# Redesigning a minibinder around an extended target strand

An extended strand poses a chemical problem for a binder. Its backbone amides and carbonyls need hydrogen-bond partners once water is displaced, while its side chains need surroundings that match their polarity. In this target, a GAF domain-containing protein from Chloroflexota, the strand presented aliphatic groups on one face and polar or charged groups on the other.

Target sequence: MTVVLERLQPSQLQTAQVDIRVRVTSQVNITPFVARQKVNVLMLDKVGNLLHGGEPEMVLSDRLYWRVPVLLSTPSRGLLGQVGAILVNARTGETVADDTTLQDIADHAQRLFASSAL

Starting minibinder, 94 residues: SNKGAELLAQKLTYDPEKGEATLEMLVRINSIDNLLDVLEEIIEKYKAENIQEIEVNLIKASDSAIRKGKKILKKLRKKYPKIKFPFSAEKANN

Backbone model:
């Protein structure tokens, strides 16, 4: 008689299988609208006026952020595409962007604009 | 960060009326010996002030594993008094 069992999980070969349930609650002081507007202002101030924030997505890593896509659009062609993203601290409203991030966005926007114009 | 921990499920929800986000996670580890390190990493990542509850469930546990789990949680309850640490254990069949 052959008993075919599914493979034993590694935890059954040791002392115990341990399940851990974690509940984290954080205050969200910045709405998605405000996060989007902060990115709009940042792009206008530092990069260019054809860039704007898309629909924010909530993400949790070391802390809670709004991830705001950065979109390139023109009046004549509409949305050309996403060229990056900016994190906005959901509690403080601080935008997380260094010069390298802003330059990468600018470079992607220039390439996308040039390719779409032709 | 990789103490044999496997993320089995997670759910992040946003309540705009309350201005709150809630993350619920289920993590599985295969040895009681890793429990303390895994819990400390979770607490370091999410910050203790943001964690409401860390529930620990032992499945098919020996008496020694249950004693280890209780001792670990007693230490963590003392170190992090604002976090709730519910504990339960299902003994192994022998």
């Amino acid at each position: 008689m052959t008993v075919v069992l599914e493979r034993l999980q590694p935890s059954q070969l040791q002392t115990a299988q341990v399940d851990i349930r974690v509940r984290v609650t954080s205050q969200v002081n910045i709405t998605p609208f405000v996060a989007r507007q902060k990115v709009n202002v940042l792009m206008l101030d530092k990069v260019g006026n054809l860039l704007h924030g898309g629909e924010p997505e909530m993400v949790l890593s070391d802390r809670l952020y709004w991830r705001v896509p950065v979109l390139l659009s023109t009046p004549s062609r509409g949305l050309l595409g996403q060229v990056g993203a900016i994190l906005v601290n959901a509690r403080t409203g601080e935008t997380v962007a260094d010069d390298t991030t802003l330059q990468d966005i600018a470079d992607h926007a220039q390439r996308l604009f040039a390719s779409s114009a032709l | 960060s990789n103490k044999g921990a496997e993320l089995l499920a997670q759910k992040l929800t946003y309540d705009p009326e309350k201005g709150e986000a809630t993350l619920e996670m289920l993590v599985r580890i295969n040895s009681i010996d890793n429990l303390l390190d895994v819990l400390e990493e979770i607490i370091e990542k999410y910050k203790a002030e943001n964690i409401q509850e860390i529930e620990v469930n032992l499945i098919k546990a020996s008496d020694s594993a249950i004693r280890k789990g209780k001792k670990i949680l007693k230490k963590l309850r003392k170190k992090y008094p604002k976090i709730k640490f519910p504990f339960s254990a299902e003994k192994a069949n022998n």

Every structure and binding outcome described here came from computation rather than experiment.

In the starting model, binder strands 2 and 3 flanked the target segment from Q17 to V28, pairing with its backbone. Binder helix 1 covered target I20, V22 and V24, and binder strand 1 reached a patch around target M58 and W66. Each variant was built from and compared with the incumbent, the best design so far.

## Y14L

Given Y14L, the binder was predicted to bind the target worse. Y14, on strand 1, had rested against target V28, P32, M58 and W66, whereas leucine reached only V28 and M58. The smaller side chain probably could not span the patch as the phenol ring had. The starting design remained the incumbent.

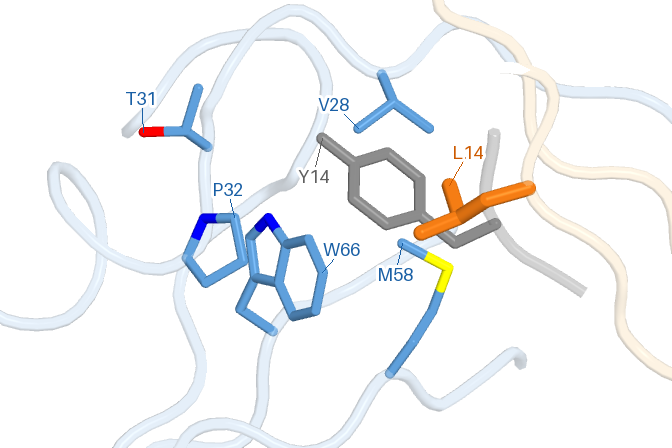
Y14L near target V28, P32, M58 and W66, with the old side chain gray, the new one orange and target residues blue. These views use one predicted model apiece and draw its polar contacts as dashes; the text goes by what most predictions agree on, which may be fewer bonds.

## R28F/I29T/I59L

The R28F/I29T/I59L change left predicted affinity about the same and was not kept. Binder F28 exchanged arginine's salt bridge to target D19 for contact with target V18, possibly an even trade. Binder T29 and L59 preserved the backbone hydrogen bonds to target V18 and Q17, respectively.

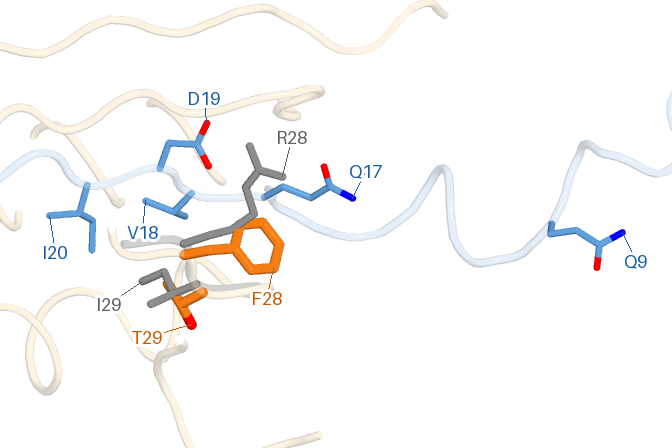
R28F and I29T beside target Q17, V18, D19 and I20.

## M25Q/I32V/I54A

M25Q/I32V/I54A was likely neutral for binding, and the incumbent stood. Binder positions 25 and 54 both lost close packing against target V22, although Q25 still paired with its backbone. Position 32 stayed at the fringe of target V18. Some nonpolar cover here therefore seemed dispensable.

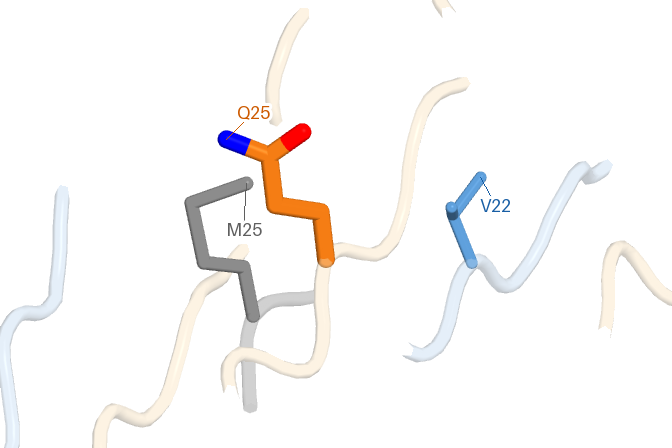
M25Q beside target V22.

## L26G/S31D/E53Q

L26G/S31D/E53Q appeared to have little effect on modelled binding and was set aside. Glycine removed the binder side chain lying across target D19 and R21, and D31 remained peripheral. Binder Q53 lost the salt bridge to target R23 but kept the backbone bond. A new hydrogen bond from binder Q52 to target T25 may have compensated.

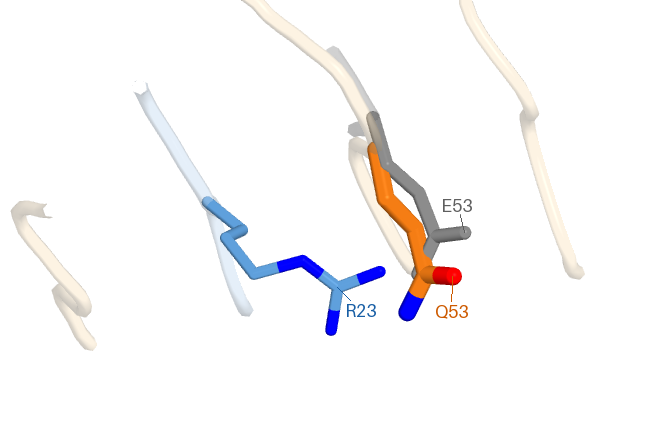
E53Q beside target R23.

## L26K/K60Q/A61S

In the modelled complex, L26K/K60Q/A61S bound about as favorably as the incumbent, which was retained. Binder K26 brought a positive charge close to target R21, but such flexible side chains can plausibly keep their charges solvated. Binder loop positions 60 and 61 only grazed the target before and after.

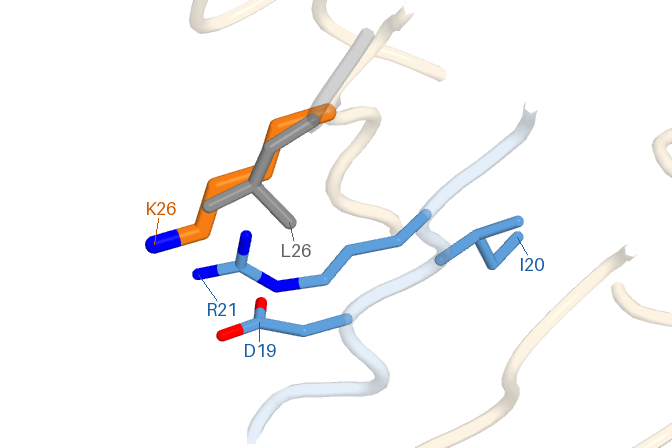
L26K beside target D19, I20 and R21.

## I42V

The computed outcome for I42V was essentially flat, so it was not adopted. Valine, shorter by a methylene group, still met target V22 from helix 1. Nearby, binder V27 and V56 replaced L35 against target I20, suggesting that the packing could adjust to a small loss of volume.

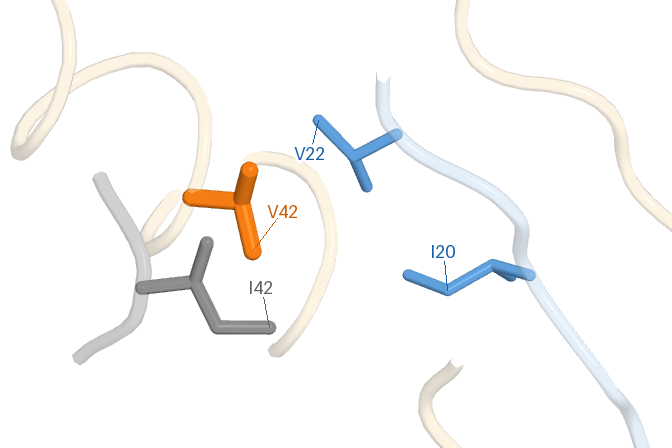
I42V near target I20 and V22.

## M25L/V27G/I59V

With M25L/V27G/I59V, the binder was expected to bind much as before, and the incumbent stayed. Binder L25 took over methionine's contact with target V22, while V59 no longer lay against target Q17. All the substituted positions, even G27, kept their backbone hydrogen bonds, which may explain the tolerance.

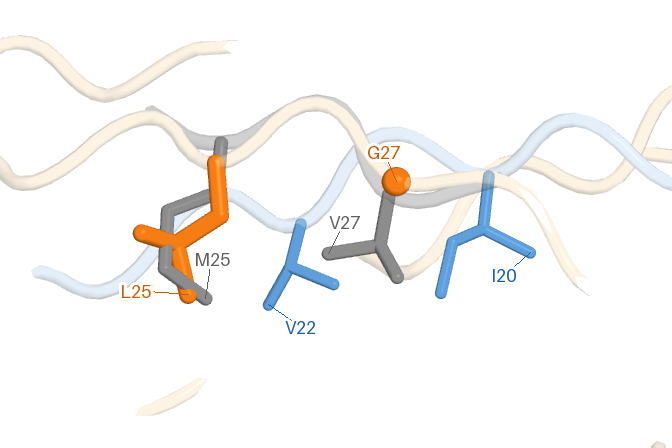
M25L and V27G beside target I20 and V22.

## L58K

The L58K substitution increased the binder's predicted affinity, and this variant became the incumbent. On strand 3, leucine had touched target V18, whereas lysine lay near the similarly charged target R21. Binder V27 gained contact with target I20 as L35 and L39 lost it. These contacts did not explain the improvement.

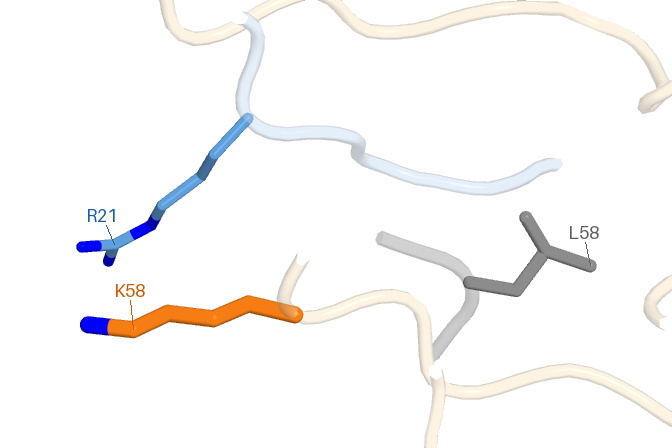
L58K near target R21, with the old binder superimposed on the new pose.

## T22V/E49F/A92E

T22V/E49F/A92E was likely a wash for binding and was not carried forward. Binder E49 had made no lasting target contact, but F49 reached from its loop to target V24, S26 and L60. Binder V22 still touched target R23, and position 92 stayed off the interface. The added contacts brought no evident net benefit in this combination.

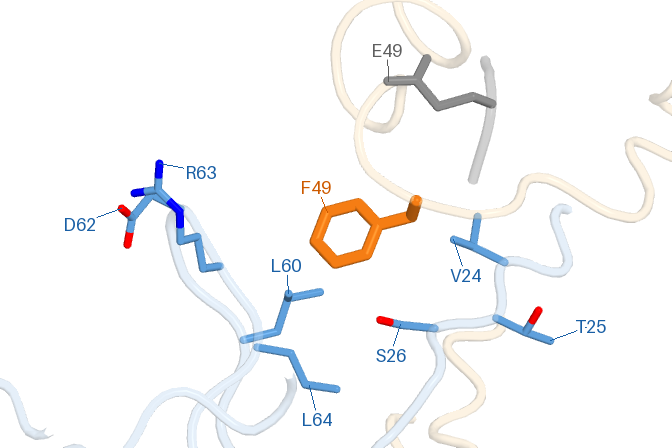
E49F near target V24, S26 and L60, with the old binder superimposed on the new pose.

## E6K/N57G/K58L

E6K/N57G/K58L appeared to leave computed binding unchanged, so the incumbent kept K58. The restored leucine returned to target V18, and the backbone partner of binder position 57 switched from target R21 to D19. Binder K6 formed no persistent contact. Lysine at 58 thus seemed unnecessary in this setting.

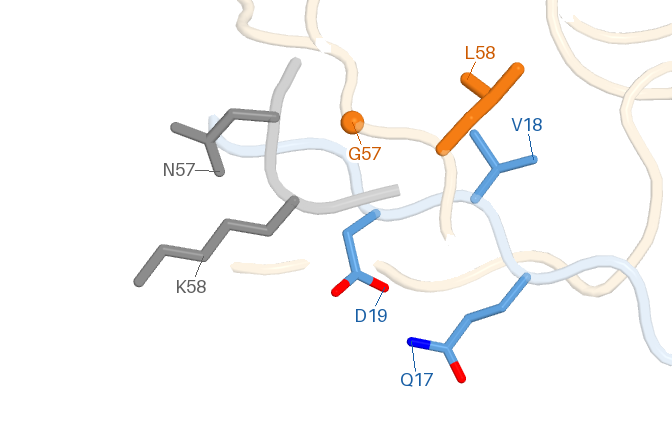
N57G and K58L near target Q17, V18 and D19, with the old binder superimposed on the new pose.

## Y14M

In the modelled complex, the Y14M variant bound far less favorably than the incumbent and was rejected. Like leucine, methionine retained target V28 and M58 but lost P32 and W66, so hydrophobicity alone seemed insufficient. The binder also shifted on the target, which may have contributed to the large penalty.

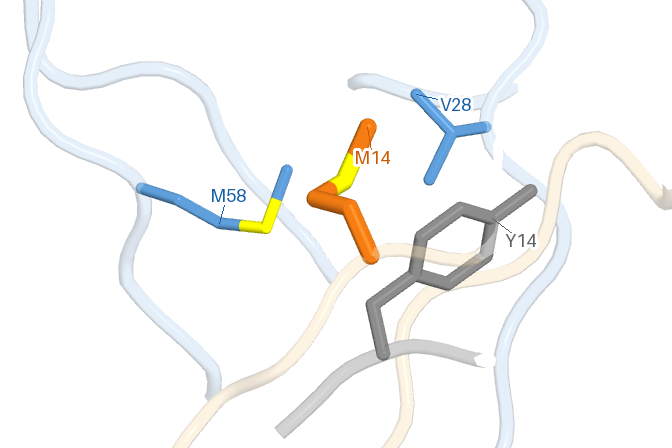
Y14M near target V28 and M58, with the old binder superimposed on the new pose.

## Y14Q/L23I/I59V

The computed outcome for Y14Q/L23I/I59V was strongly negative, and the variant was dropped. Binder Q14 lost target V28 and P32 and merely brushed M58 and W66. Binder I23 kept its backbone bond to target V24, while position 59 moved from target I20 to V18. A polar amide facing a nonpolar patch was the probable cause, although Y14Q was not tested alone.

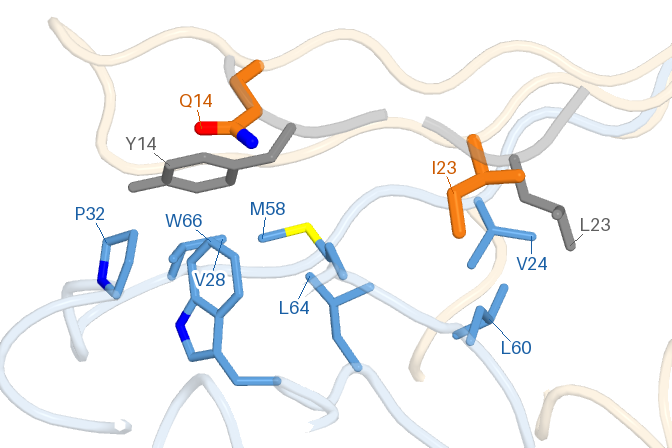
L23I and Y14Q among target V24, V28, P32, M58, L60 and W66.

## Y14F/I54V/N57F

Given Y14F/I54V/N57F, the binder was predicted to bind worse, leaving the incumbent in place. Binder F14 held target V28, M58 and W66 but lost P32. Binder V54 still met target V24, and F57 added contacts with target R21, V22 and R23. Tyrosine's hydroxyl may have helped it reach P32, but the accompanying substitutions could also have caused the decline.

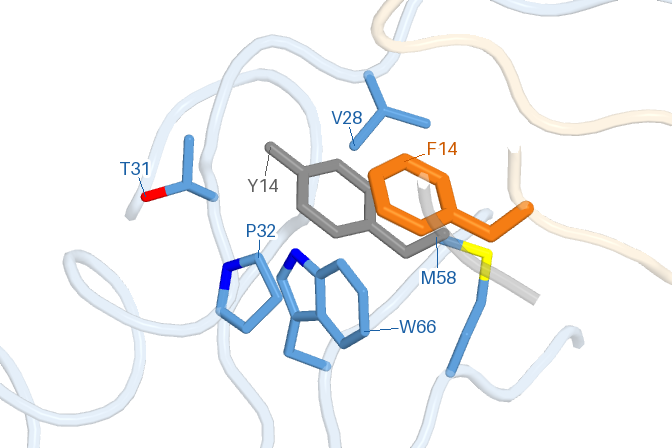
Y14F near target V28, P32, M58 and W66.

## E49F/K58L/A92E

The E49F/K58L/A92E change raised predicted affinity, making this variant the incumbent. Binder F49 settled against target V24, S26, L60 and R63, where glutamate had made no stable contact. Binder L58 regained target V18, L35 returned to target I20, and E92 remained outside the interface.

Covering nonpolar surface with an aromatic ring was a plausible source of the gain. However, E49F/A92E had been neutral alongside V22 and K58, so any benefit seemed to depend on context, and no single substitution could be credited.

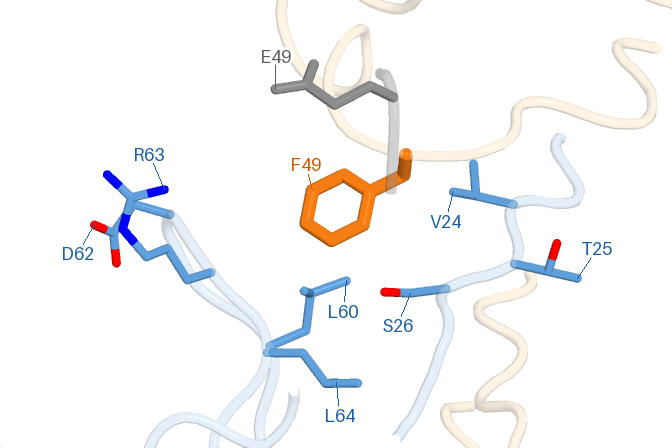
E49F near target V24, S26, L60 and R63.

## L12F/L26E/E55D

L12F/L26E/E55D was likely a setback for binding and was discarded. Binder F12 traded target V59 for L64, while binder A21 lost target M58 and L64, and Y14 lost target P32. The bulkier ring may have disturbed its neighbors. Binder D55 kept its backbone bond to target R21 and E26 gained a salt bridge to it, though E26 also approached the negative target D19.

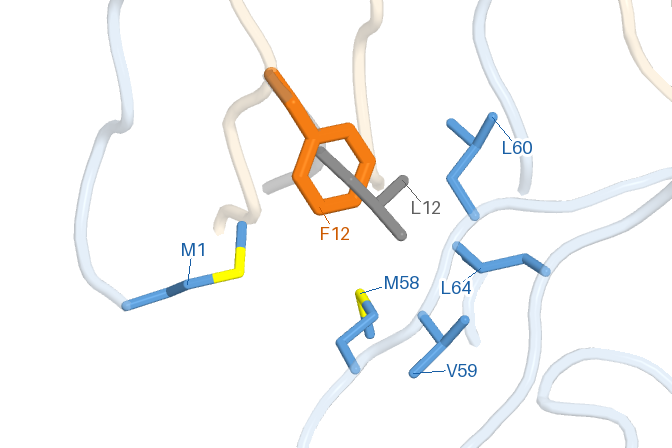
L12F near target M58, V59, L60 and L64.

## I32V

I32V appeared to have no appreciable effect on predicted binding and was not retained. Both side chains only skimmed target V18 from helix 1, so trimming probably cost little. A new backbone bond between binder S31 and target A16 brought no clear advantage.

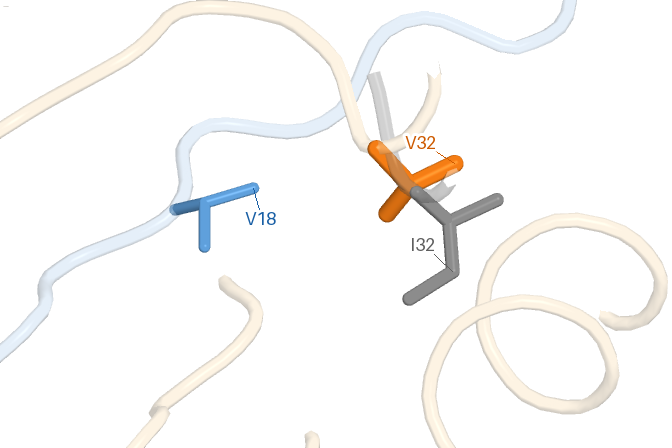
I32V near target V18.

## E6K

In the modelled complex, E6K bound about as favorably as the incumbent and was not adopted. Neither residue engaged the target consistently from strand 1, which probably explained why the charge reversal was tolerated.

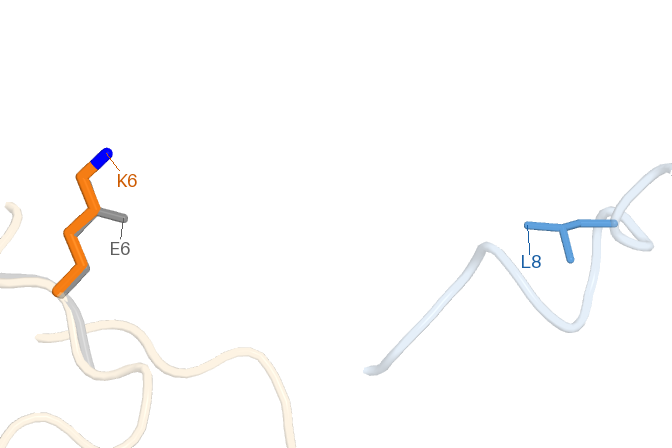
E6K with target L8.

## The resulting design: E49F/A92E

The best design came from E49F/K58L/A92E. Because K58L reversed the earlier L58K, it differed from the start only by E49F/A92E. It was predicted to bind better than the starting design, and its interface was modelled with confidence.

Final sequence: SNKGAELLAQKLTYDPEKGEATLEMLVRINSIDNLLDVLEEIIEKYKAFNIQEIEVNLIKASDSAIRKGKKILKKLRKKYPKIKFPFSAEKENN

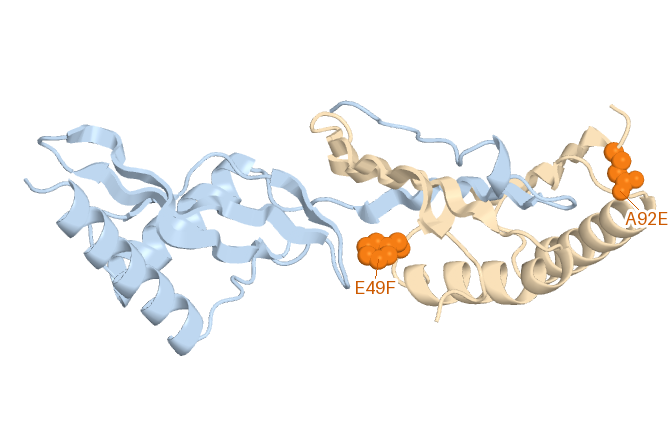
The final complex, with the target pale blue, the binder pale orange and the E49F and A92E side chains as orange spheres.

## What this target wants from a binder

The predictions favored backbone pairing along both edges of target Q17 to V28, supplied by binder strands 2 and 3. Aliphatic binder residues, including I29, L35, L39, I42 and L58, covered the target strand's nonpolar face, with some latitude in size. The salt bridges to target D19 and R23 each appeared replaceable.

The clearest preference was for tyrosine at binder position 14, spanning target V28, P32, M58 and W66. Every variant predicted to bind worse had lost the contact between this position and P32. The predictions also favored phenylalanine at binder position 49, over target V24 and L60, when accompanied by T22, L58 and E92. They argued against aliphatic replacements for Y14 and, less conclusively because other substitutions were present, against glutamine or phenylalanine there and a bulky ring in place of binder L12.